# Substitutions in an antibody Fv against a Rhodococcus EthD family reductase

Target, an EthD family reductase from Rhodococcus: MHTLMVLYGQPTDPDQFREYYQNTHLSIAHKLPGVRASRHSVNLAAAEGESPFIAVFEADFDSAEAMAEALSSPEGAEAVADLPNFATGGVQIVHFAAVVS

Starting Fv, numbered sequentially along its heavy (H:) and light (L:) chains: VH: DVQLQESGPSLVKPSQTLSLTCSVTGDFITYQQWSWIRKFPGNRLEYMGYVGLFGKTYYNPSLKSRISITRDTSKNQYYLDLNSVTTEDTATYYCANPISDYWGQGTLVTVSA VL: DIVLTQSPATLSVTPGNSVSLSCRASQSVSHYLHWYQQKSHESPRLLIKYASERASGIPSRFRGRGRGTRFRLSINSVETEDFGMYFCQQSRSAVVTFGGGTKLEIK

Modelled complex:
């Protein structure tokens, strides 16, 4: 199993971010092909103080190759092209092979 | 905002490699697809290929054996190498992310002896 | 590969009249069809993305419609600054392609 993770930095307008993400961006992200499971939150808490991130999205794929195919698909390109419309705090995109212990 | 600028030679001899650089300034550079597009005499556009997220590349099959697109994220640059050029490669070359409406000014490259 | 066929190749129009440009795909591209304008001595600019969404700063006289294999770009009341080349582009396939273009010229 391979997981794509997207972390969203604190935006200039958190209410606008949450509204746009939930009403517009999420439906775009859900079109990604090959996703086995996905999850998100728009209310991240830090261990202390304010979270450096407002939101997270994770998607699981059968393999790194399946993830790469999804990201290079038109659905993936649409999702990435949408980021500037709401992600004023920037994004960090990472991926990892999930190790269950 | 995002700005793109092509640089490189304007004249290349047949059989040589055409090498161009695109310098990018602005946000989201690492996450976007960065393309090379050329306009031939006669106003035809050809999508040559792109480099995208995690460095993945896609190339126009008609160019596949001759084209290489690479990037250097530390310099905010990406590159076109087109090998074994002929006079039919004479065109204006653009670096671009078309769907985000980011285009360089274009650079005319002439392939001539 | 997905072939995009634009028609007509050339369209002559008197300013103030309305026109419609056609783009046909050899197989379905869903809504992943985009329209660009290129005037003489300029870089292309995005007019319409995802079949019907106007890009930022594009006048409302430009309208896109279609889905699947048949798409149209309409220009109501053509203005003198609208003359130039128009291209459709699909992004449904990883092998991105442009149409052959329609030249919009003054009659």
């Amino acid at each position: 199993m391979h997981t794509l993770m997207v972390l969203y930095g604190q935006p200039t307008d958190p209410d606008q971010f949450r509204e746009y993400y939930q009403n517009t961006h999420l439906s775009i992200a859900h079109k990604l092909p090959g996703v086995r499971a996905s999850r998100h939150s728009v209310n991240l808490a830090a261990a202390e103080g304010e979270s450096p991130f407002i939101a997270v999205f994770e998607a699981d794929f059968d393999s790194a190759e399946a993830m790469a195919e999804a990201l290079s698909s038109p659905e993936g390109a649409e999702a990435v092209a949408d980021l500037p419309n709401f992600a004023t705090g920037g994004v960090q995109i990472v991926h990892f092979a999930a190790v269950v212990s | 905002d995002v700005q793109l600028q092509e640089s490189g030679p304007s004249l290349v001899k047949p059989s040589q490699t055409l090498s161009l650089t695109c310098s990018v300034t602005g946000d989201f550079i690492t996450y976007q697809q960065w393309s090379w597009i050329r306009k031939f005499p006669g106003n035809r556009l050809e999508y040559m290929g792109y480099v995208g997220l995690f460095g993945k590349t896609y190339y126009n099959p008609s160019l596949k054996s001759r084209i290489s697109i690479t990037r250097d994220t530390s310099k905010n640059q990406y590159y076109l190498d087109l090998n074994s050029v002929t006079t039919e490669d004479t065109a204006t070359y653009y670096c671009a992310n078309p769907i985000s409406d980011y285009w360089g000014q274009g650079t005319l490259v002439t392939v001539s002896a | 590969d997905i072939v995009l066929t634009q028609s007509p190749a050339t369209l002559s129009v008197t300013p103030g009249n309305s026109v419609s440009l056609s783009c046909r795909a050899s197989q379905s591209v869903s809504h992943y069809l985009h329209w660009y304008q290129q005037k003489s001595h300029e870089s292309p600019r995005l007019l319409i993305k995802y079949a019907s969404e106007r890009a930022s700063g594009i006048p409302s006289r430009f309208r896109g419609r279609g889905r699947g294999t048949r798409f149209r770009l309409s220009i109501n009341s053509v203005e003198t600054e609208d003359f130039g080349m128009y291209f459709c582009q699909q992004s449904r396939s990883a092998v991105v392609t442009f149409g052959g273009g329609t030249k919009l010229e003054i009659k």

Every structure and binding outcome here was predicted by computation, not measured.

## H:Gln33 to Arg and L:Tyr32 to Trp

Adding these substitutions was predicted to tighten binding, and both were kept. Target residues go unprefixed here: H:Gln33 had only grazed Ala77, whereas the longer Arg packed against it and hydrogen-bonded to the backbone of Leu71 and Ser72. L:Trp32 covered Pro74, Glu75 and Glu78 as Tyr had, though without the hydrogen bond to Glu78.

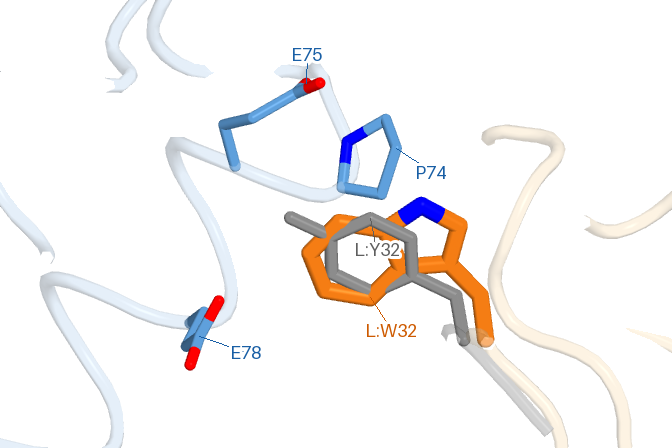
L:Tyr32 to Trp beside Pro74, Glu75 and Glu78, with the old side chain gray, the new one orange and target residues blue. Each close-up shows one of several predicted models, with close polar atoms joined by dashes; the text follows the consensus of the predictions, so the two can differ.

## H:Tyr31 to Arg and H:Phe54 to Tyr

For predicted binding, this pair was severely detrimental, leaving no reliable pose. H:Tyr31 had lain against Leu83, Val91 and Ile93, and H:Phe54 against Leu4, Leu71, Ile93 and His95. Putting a charge and a hydroxyl on this largely nonpolar surface may have been costly, though their effects could not be separated.

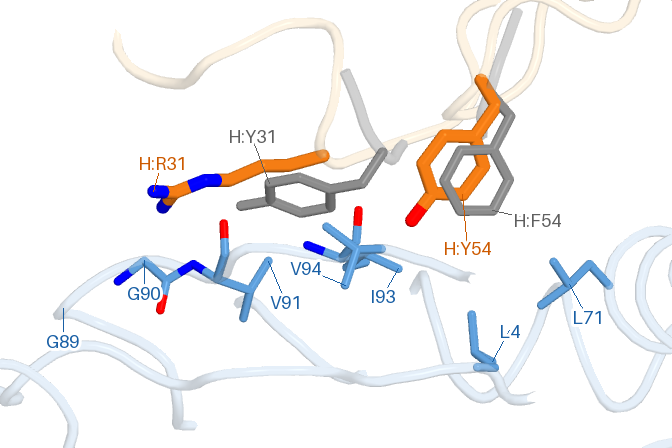
H:Phe54 to Tyr and H:Tyr31 to Arg, laid onto the earlier pose near Leu4, Leu71, Val91 and Ile93.

## L:Tyr50 to Asp and L:Arg92 to Leu

With these substitutions, expected affinity fell sharply, and the complex could not be modelled with confidence. L:Tyr50 had packed against Glu78, so Asp would plausibly have set one negative charge against another. L:Arg92 had only brushed Pro74.

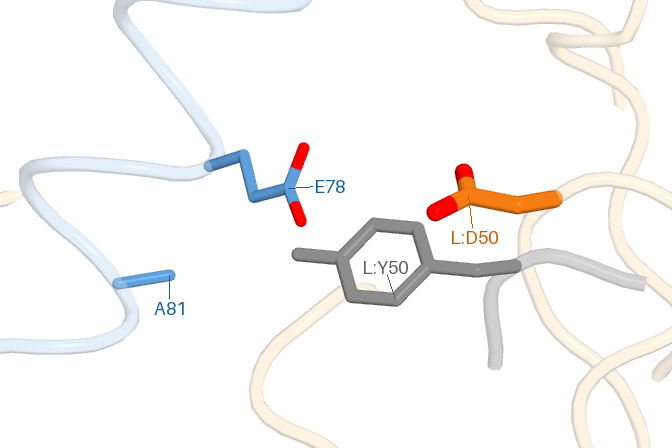
L:Tyr50 to Asp, shown with Glu78 and Ala81.

## H:Leu53 to Trp and H:Tyr58 to Trp

Compared with the best design so far, the prediction for this one came out far worse, with no dependable binding geometry. H:Leu53 had fitted against Leu71 and Ile93, and H:Tyr58 against Ser72. One or both indole rings may have been too bulky.

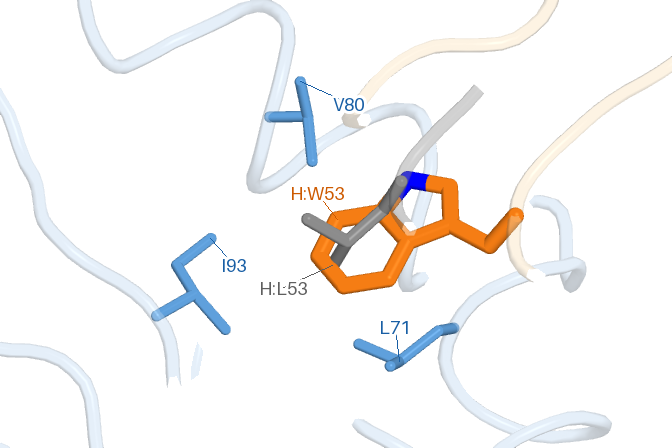
H:Leu53 to Trp, shown with Leu71, Val80 and Ile93.

## H:Tyr58 to Arg and H:Ser100 to Arg

The modelled effect was favorable, and both substitutions were carried forward. H:Ser100 had scarcely reached Ala81. Arg packed along Ala81 and Pro84 and donated hydrogen bonds to the Ala81 backbone and to Asn85. That probably outweighed any loss at H:58, where Arg made only glancing contact with Ser72.

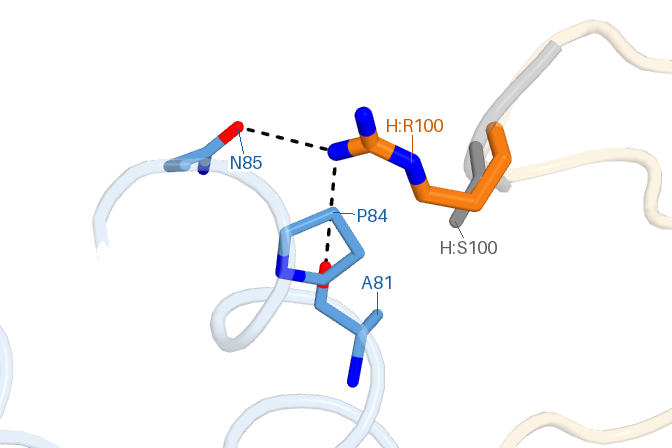
H:Ser100 to Arg beside Ala81, Pro84 and Asn85.

## H:Gln32 to Pro and L:Ser91 to Ala

This design was predicted to perform far worse than the best design so far. Pro still touched Val80 but lost Gln's hydrogen bond to its backbone and the packing on Pro84. H:Arg33 lost its bond to Leu71 and H:Arg100 its bonds to Ala81 and Asn85, suggesting a wider disturbance from the rigid ring. L:91 barely met Pro74 either way.

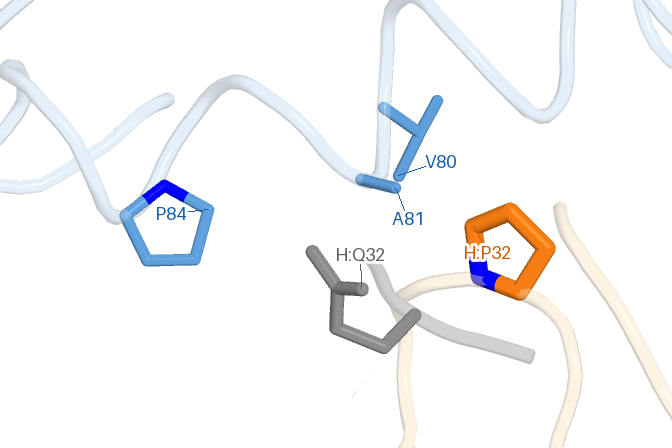
H:Gln32 to Pro beside Val80, Ala81 and Pro84.

## H:Gly52 to Gln and L:His31 to Arg

Adding this pair gave tighter predicted binding and a new best design so far. Neither original residue had held a steady target contact. H:Gln52 hydrogen-bonded to Ser72, and L:Arg31 formed a salt bridge with Glu78. These gains apparently outweighed L:Arg31's closeness to the positive Lys31 of the target and H:Arg33's loss of contact with Leu71, Ser72 and Ala77.

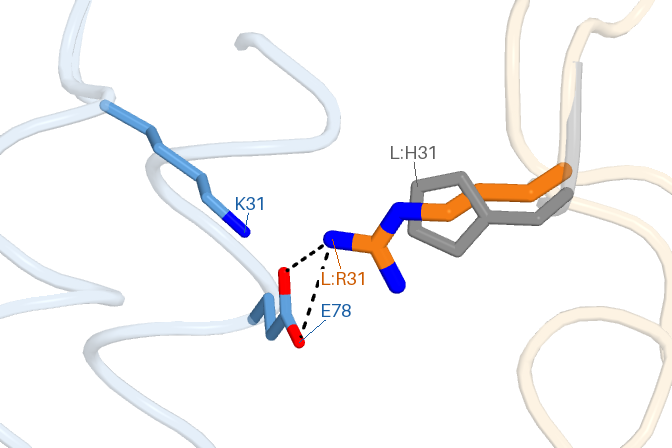
L:His31 to Arg near the target's Lys31 and Glu78.

## H:Tyr50 to Phe and H:Lys56 to Ile

For computed binding, these substitutions were beneficial, and both stayed. Again, two positions without steady contacts joined the interface: H:Phe50 packed against Ser72, and H:Ile56 against Ala68 and Leu71, a nonpolar patch that likely suited Ile better than Lys. H:Arg33 also regained Ala77 and its bond to the Leu71 backbone.

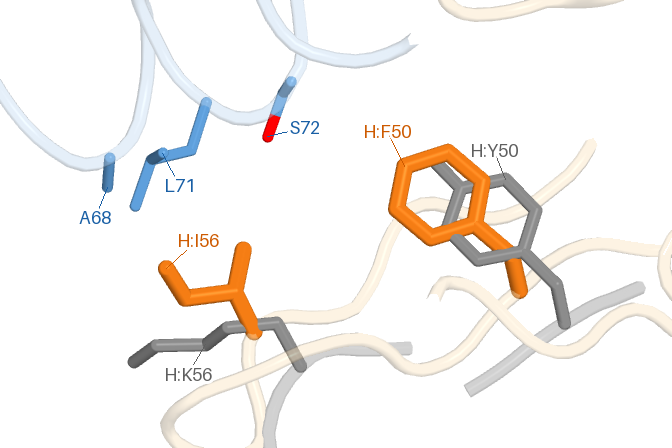
H:Lys56 to Ile and H:Tyr50 to Phe beside Ala68, Leu71 and Ser72.

## H:Tyr31 to Lys and H:Arg58 to Lys

With these substitutions, expected affinity stayed about level, and neither was adopted. H:Lys31 kept Tyr's packing and backbone hydrogen bond at Val91 but lost Gln92 and Ile93. H:Arg58 had by now acquired a salt bridge to Glu69, which Lys preserved while losing Ser72. Evidently a positive charge at H:31 could be tolerated, so charge there was unlikely to explain the earlier Arg design by itself.

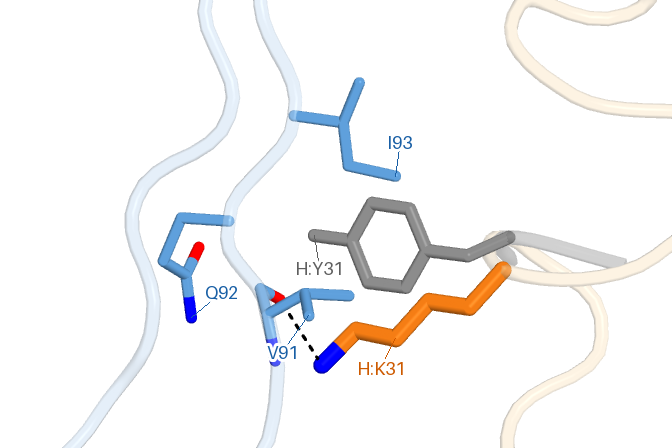
H:Tyr31 to Lys beside Val91, Gln92 and Ile93.

## H:Arg33 to Glu and H:Phe54 to Arg

Next to the best design so far, this one was predicted to be much worse and had no credible pose. H:Phe54 had nestled among Leu4, Met67, Leu71, Ile93, Val94 and His95, a mostly hydrophobic pocket that would probably resist a buried charge. Glu at H:33 also could not replace Arg as a hydrogen-bond donor to the Leu71 backbone.

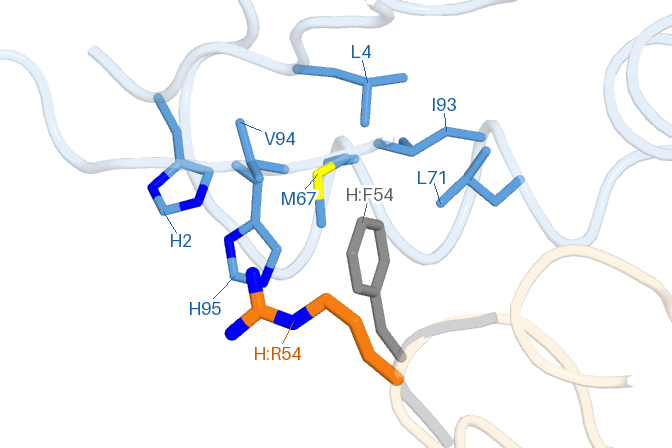
H:Phe54 to Arg, laid onto the earlier pose among Leu4, Met67, Leu71, Ile93, Val94 and His95.

## H:Leu53 to Phe and H:Arg100 to Ser

The modelled effect was unfavorable. Returning to Ser gave up Arg's hold on Ala81, Pro84 and Asn85, leaving only a faint touch on Ala81. H:Phe53 kept Leu71 and Ile93 and added Val80, but H:Gln32 lost both its packing and its hydrogen bond there, so the larger ring may have displaced a useful neighbor.

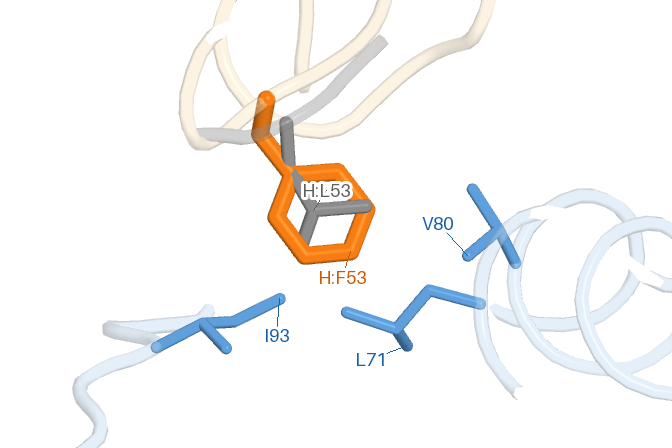
H:Leu53 to Phe beside Leu71, Val80 and Ile93.

## H:Tyr31 to His and H:Phe50 to Ile

In the predictions, this design performed worse than the best design so far. His kept Val91 but lost Gln92 and Ile93, much as Lys had without a net penalty. That cast suspicion on H:Ile50, which no longer held Ser72. H:Arg33 and H:Gln52 also lost their bonds to the Leu71 backbone.

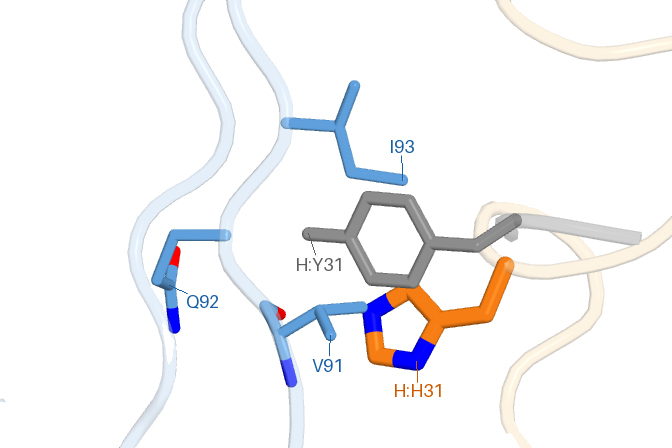
H:Tyr31 to His beside Val91, Gln92 and Ile93.

## H:Arg33 to Asp and H:Gln52 to Leu

Adding these substitutions weakened predicted binding. The short Asp hardly reached Ala77 and lost Arg's bond to the Leu71 backbone. Leu packed against Leu71 and Ser72 but could not reproduce Gln's hydrogen bonds to either. This part of the helix seemed to need donors as well as packing.

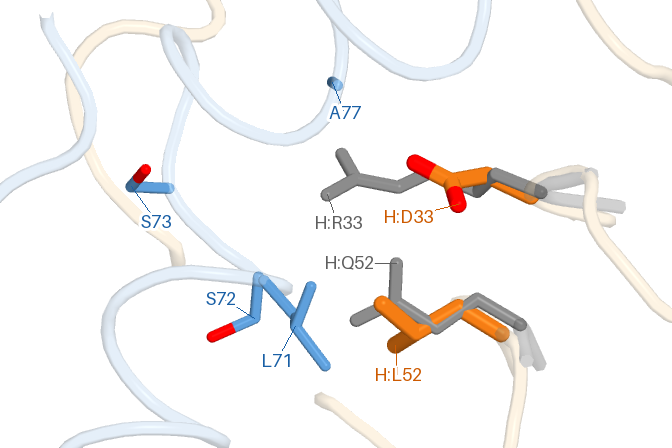
H:Gln52 to Leu and H:Arg33 to Asp near Leu71, Ser72, Ser73 and Ala77.

## H:Arg33 to Leu and L:Tyr50 to Ser

For modelled binding, this pair was detrimental. H:Leu33 retained the packing on Ala77 without the bond to Leu71, while L:Ser50 was apparently too small to reach Glu78. Elsewhere, the hydrogen bonds from H:Arg58 to Ser72 and from H:Arg100 to Asn85 disappeared.

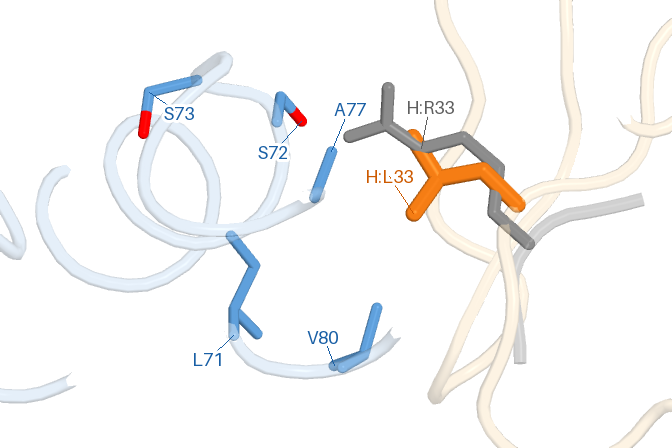
H:Arg33 to Leu near Leu71, Ser72, Ala77 and Val80.

## L:Arg31 to Tyr and L:Tyr50 to Arg

With these substitutions, expected affinity hardly moved, so the best design so far stood. L:Tyr31 gave up the salt bridge to Glu78 but also removed the like-charge pairing with the target's Lys31. L:Arg50 packed against Glu78 and took over the bridge, suggesting that either position could supply the charge.

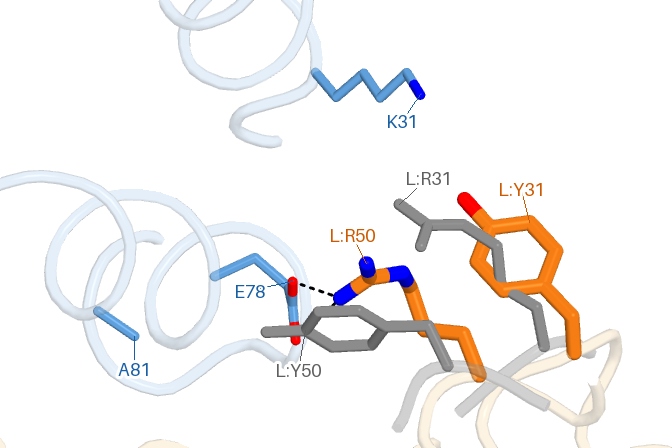
L:Tyr50 to Arg and L:Arg31 to Tyr near the target's Lys31, Glu78 and Ala81.

## H:Ile99 to Arg and L:Ser91 to Glu

Relative to the best design so far, the prediction came out worse. H:Arg99 traded Ile's light touch on Ala81 for packing on Ala77, and L:Glu91 skimmed Pro74 and Ala77 where Ser had skimmed only Pro74. These contacts did not explain the decline, although neither new charge found a salt bridge on the target.

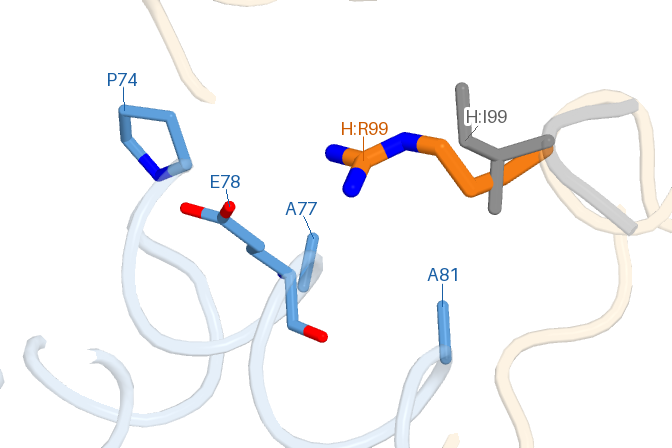
H:Ile99 to Arg near Pro74, Ala77, Glu78 and Ala81.

## The best design overall

The best design was the one completed by H:Tyr50 to Phe and H:Lys56 to Ile. It also carried H:Arg33, H:Gln52, H:Arg58, H:Arg100, L:Arg31 and L:Trp32. It was predicted to bind far better than the starting Fv, with a confidently modelled interface.

Final sequence: VH: DVQLQESGPSLVKPSQTLSLTCSVTGDFITYQRWSWIRKFPGNRLEYMGFVQLFGITRYNPSLKSRISITRDTSKNQYYLDLNSVTTEDTATYYCANPIRDYWGQGTLVTVSA VL: DIVLTQSPATLSVTPGNSVSLSCRASQSVSRWLHWYQQKSHESPRLLIKYASERASGIPSRFRGRGRGTRFRLSINSVETEDFGMYFCQQSRSAVVTFGGGTKLEIK

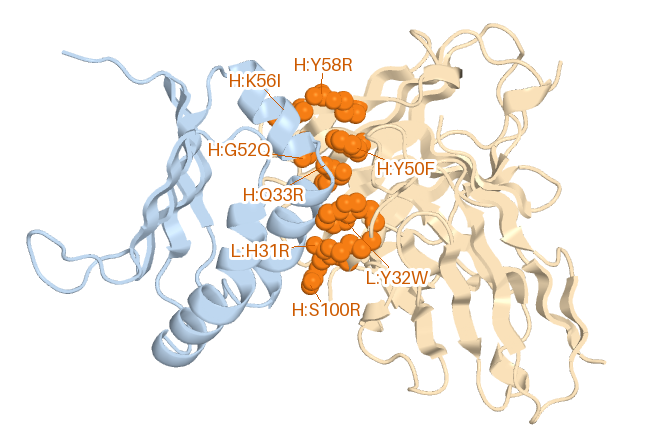
The whole final complex, with the target pale blue, the binder pale orange and side chains that differ from the start as orange spheres.

## What this target wants from a binder

The substitutions came in pairs, so preferences at single positions remain inferences. The predictions favored a hydrophobic center, with Phe at H:54 in the pocket around Leu4, Leu71 and Ile93, flanked by Leu at H:53 and Ile at H:56. They also favored aromatic packing from H:Phe50 on Ser72 and from L:Trp32 on Pro74, Glu75 and Glu78.

Around that center, they favored long hydrogen-bond donors: H:Arg33 and H:Gln52 toward Leu71 and Ser72, H:Gln32 toward Val80, and H:Arg100 toward Ala81 and Asn85. Glu69 suited Arg or Lys at H:58, and Glu78 suited Arg at L:31 or L:50. At H:31, Tyr or Lys could hold the Val91 backbone.

The predictions argued against designs with polar groups at H:54, larger rings at H:53, Pro at H:32, acidic or nonpolar residues at H:33, Asp or Ser at L:50, or new charges at H:99 and L:91.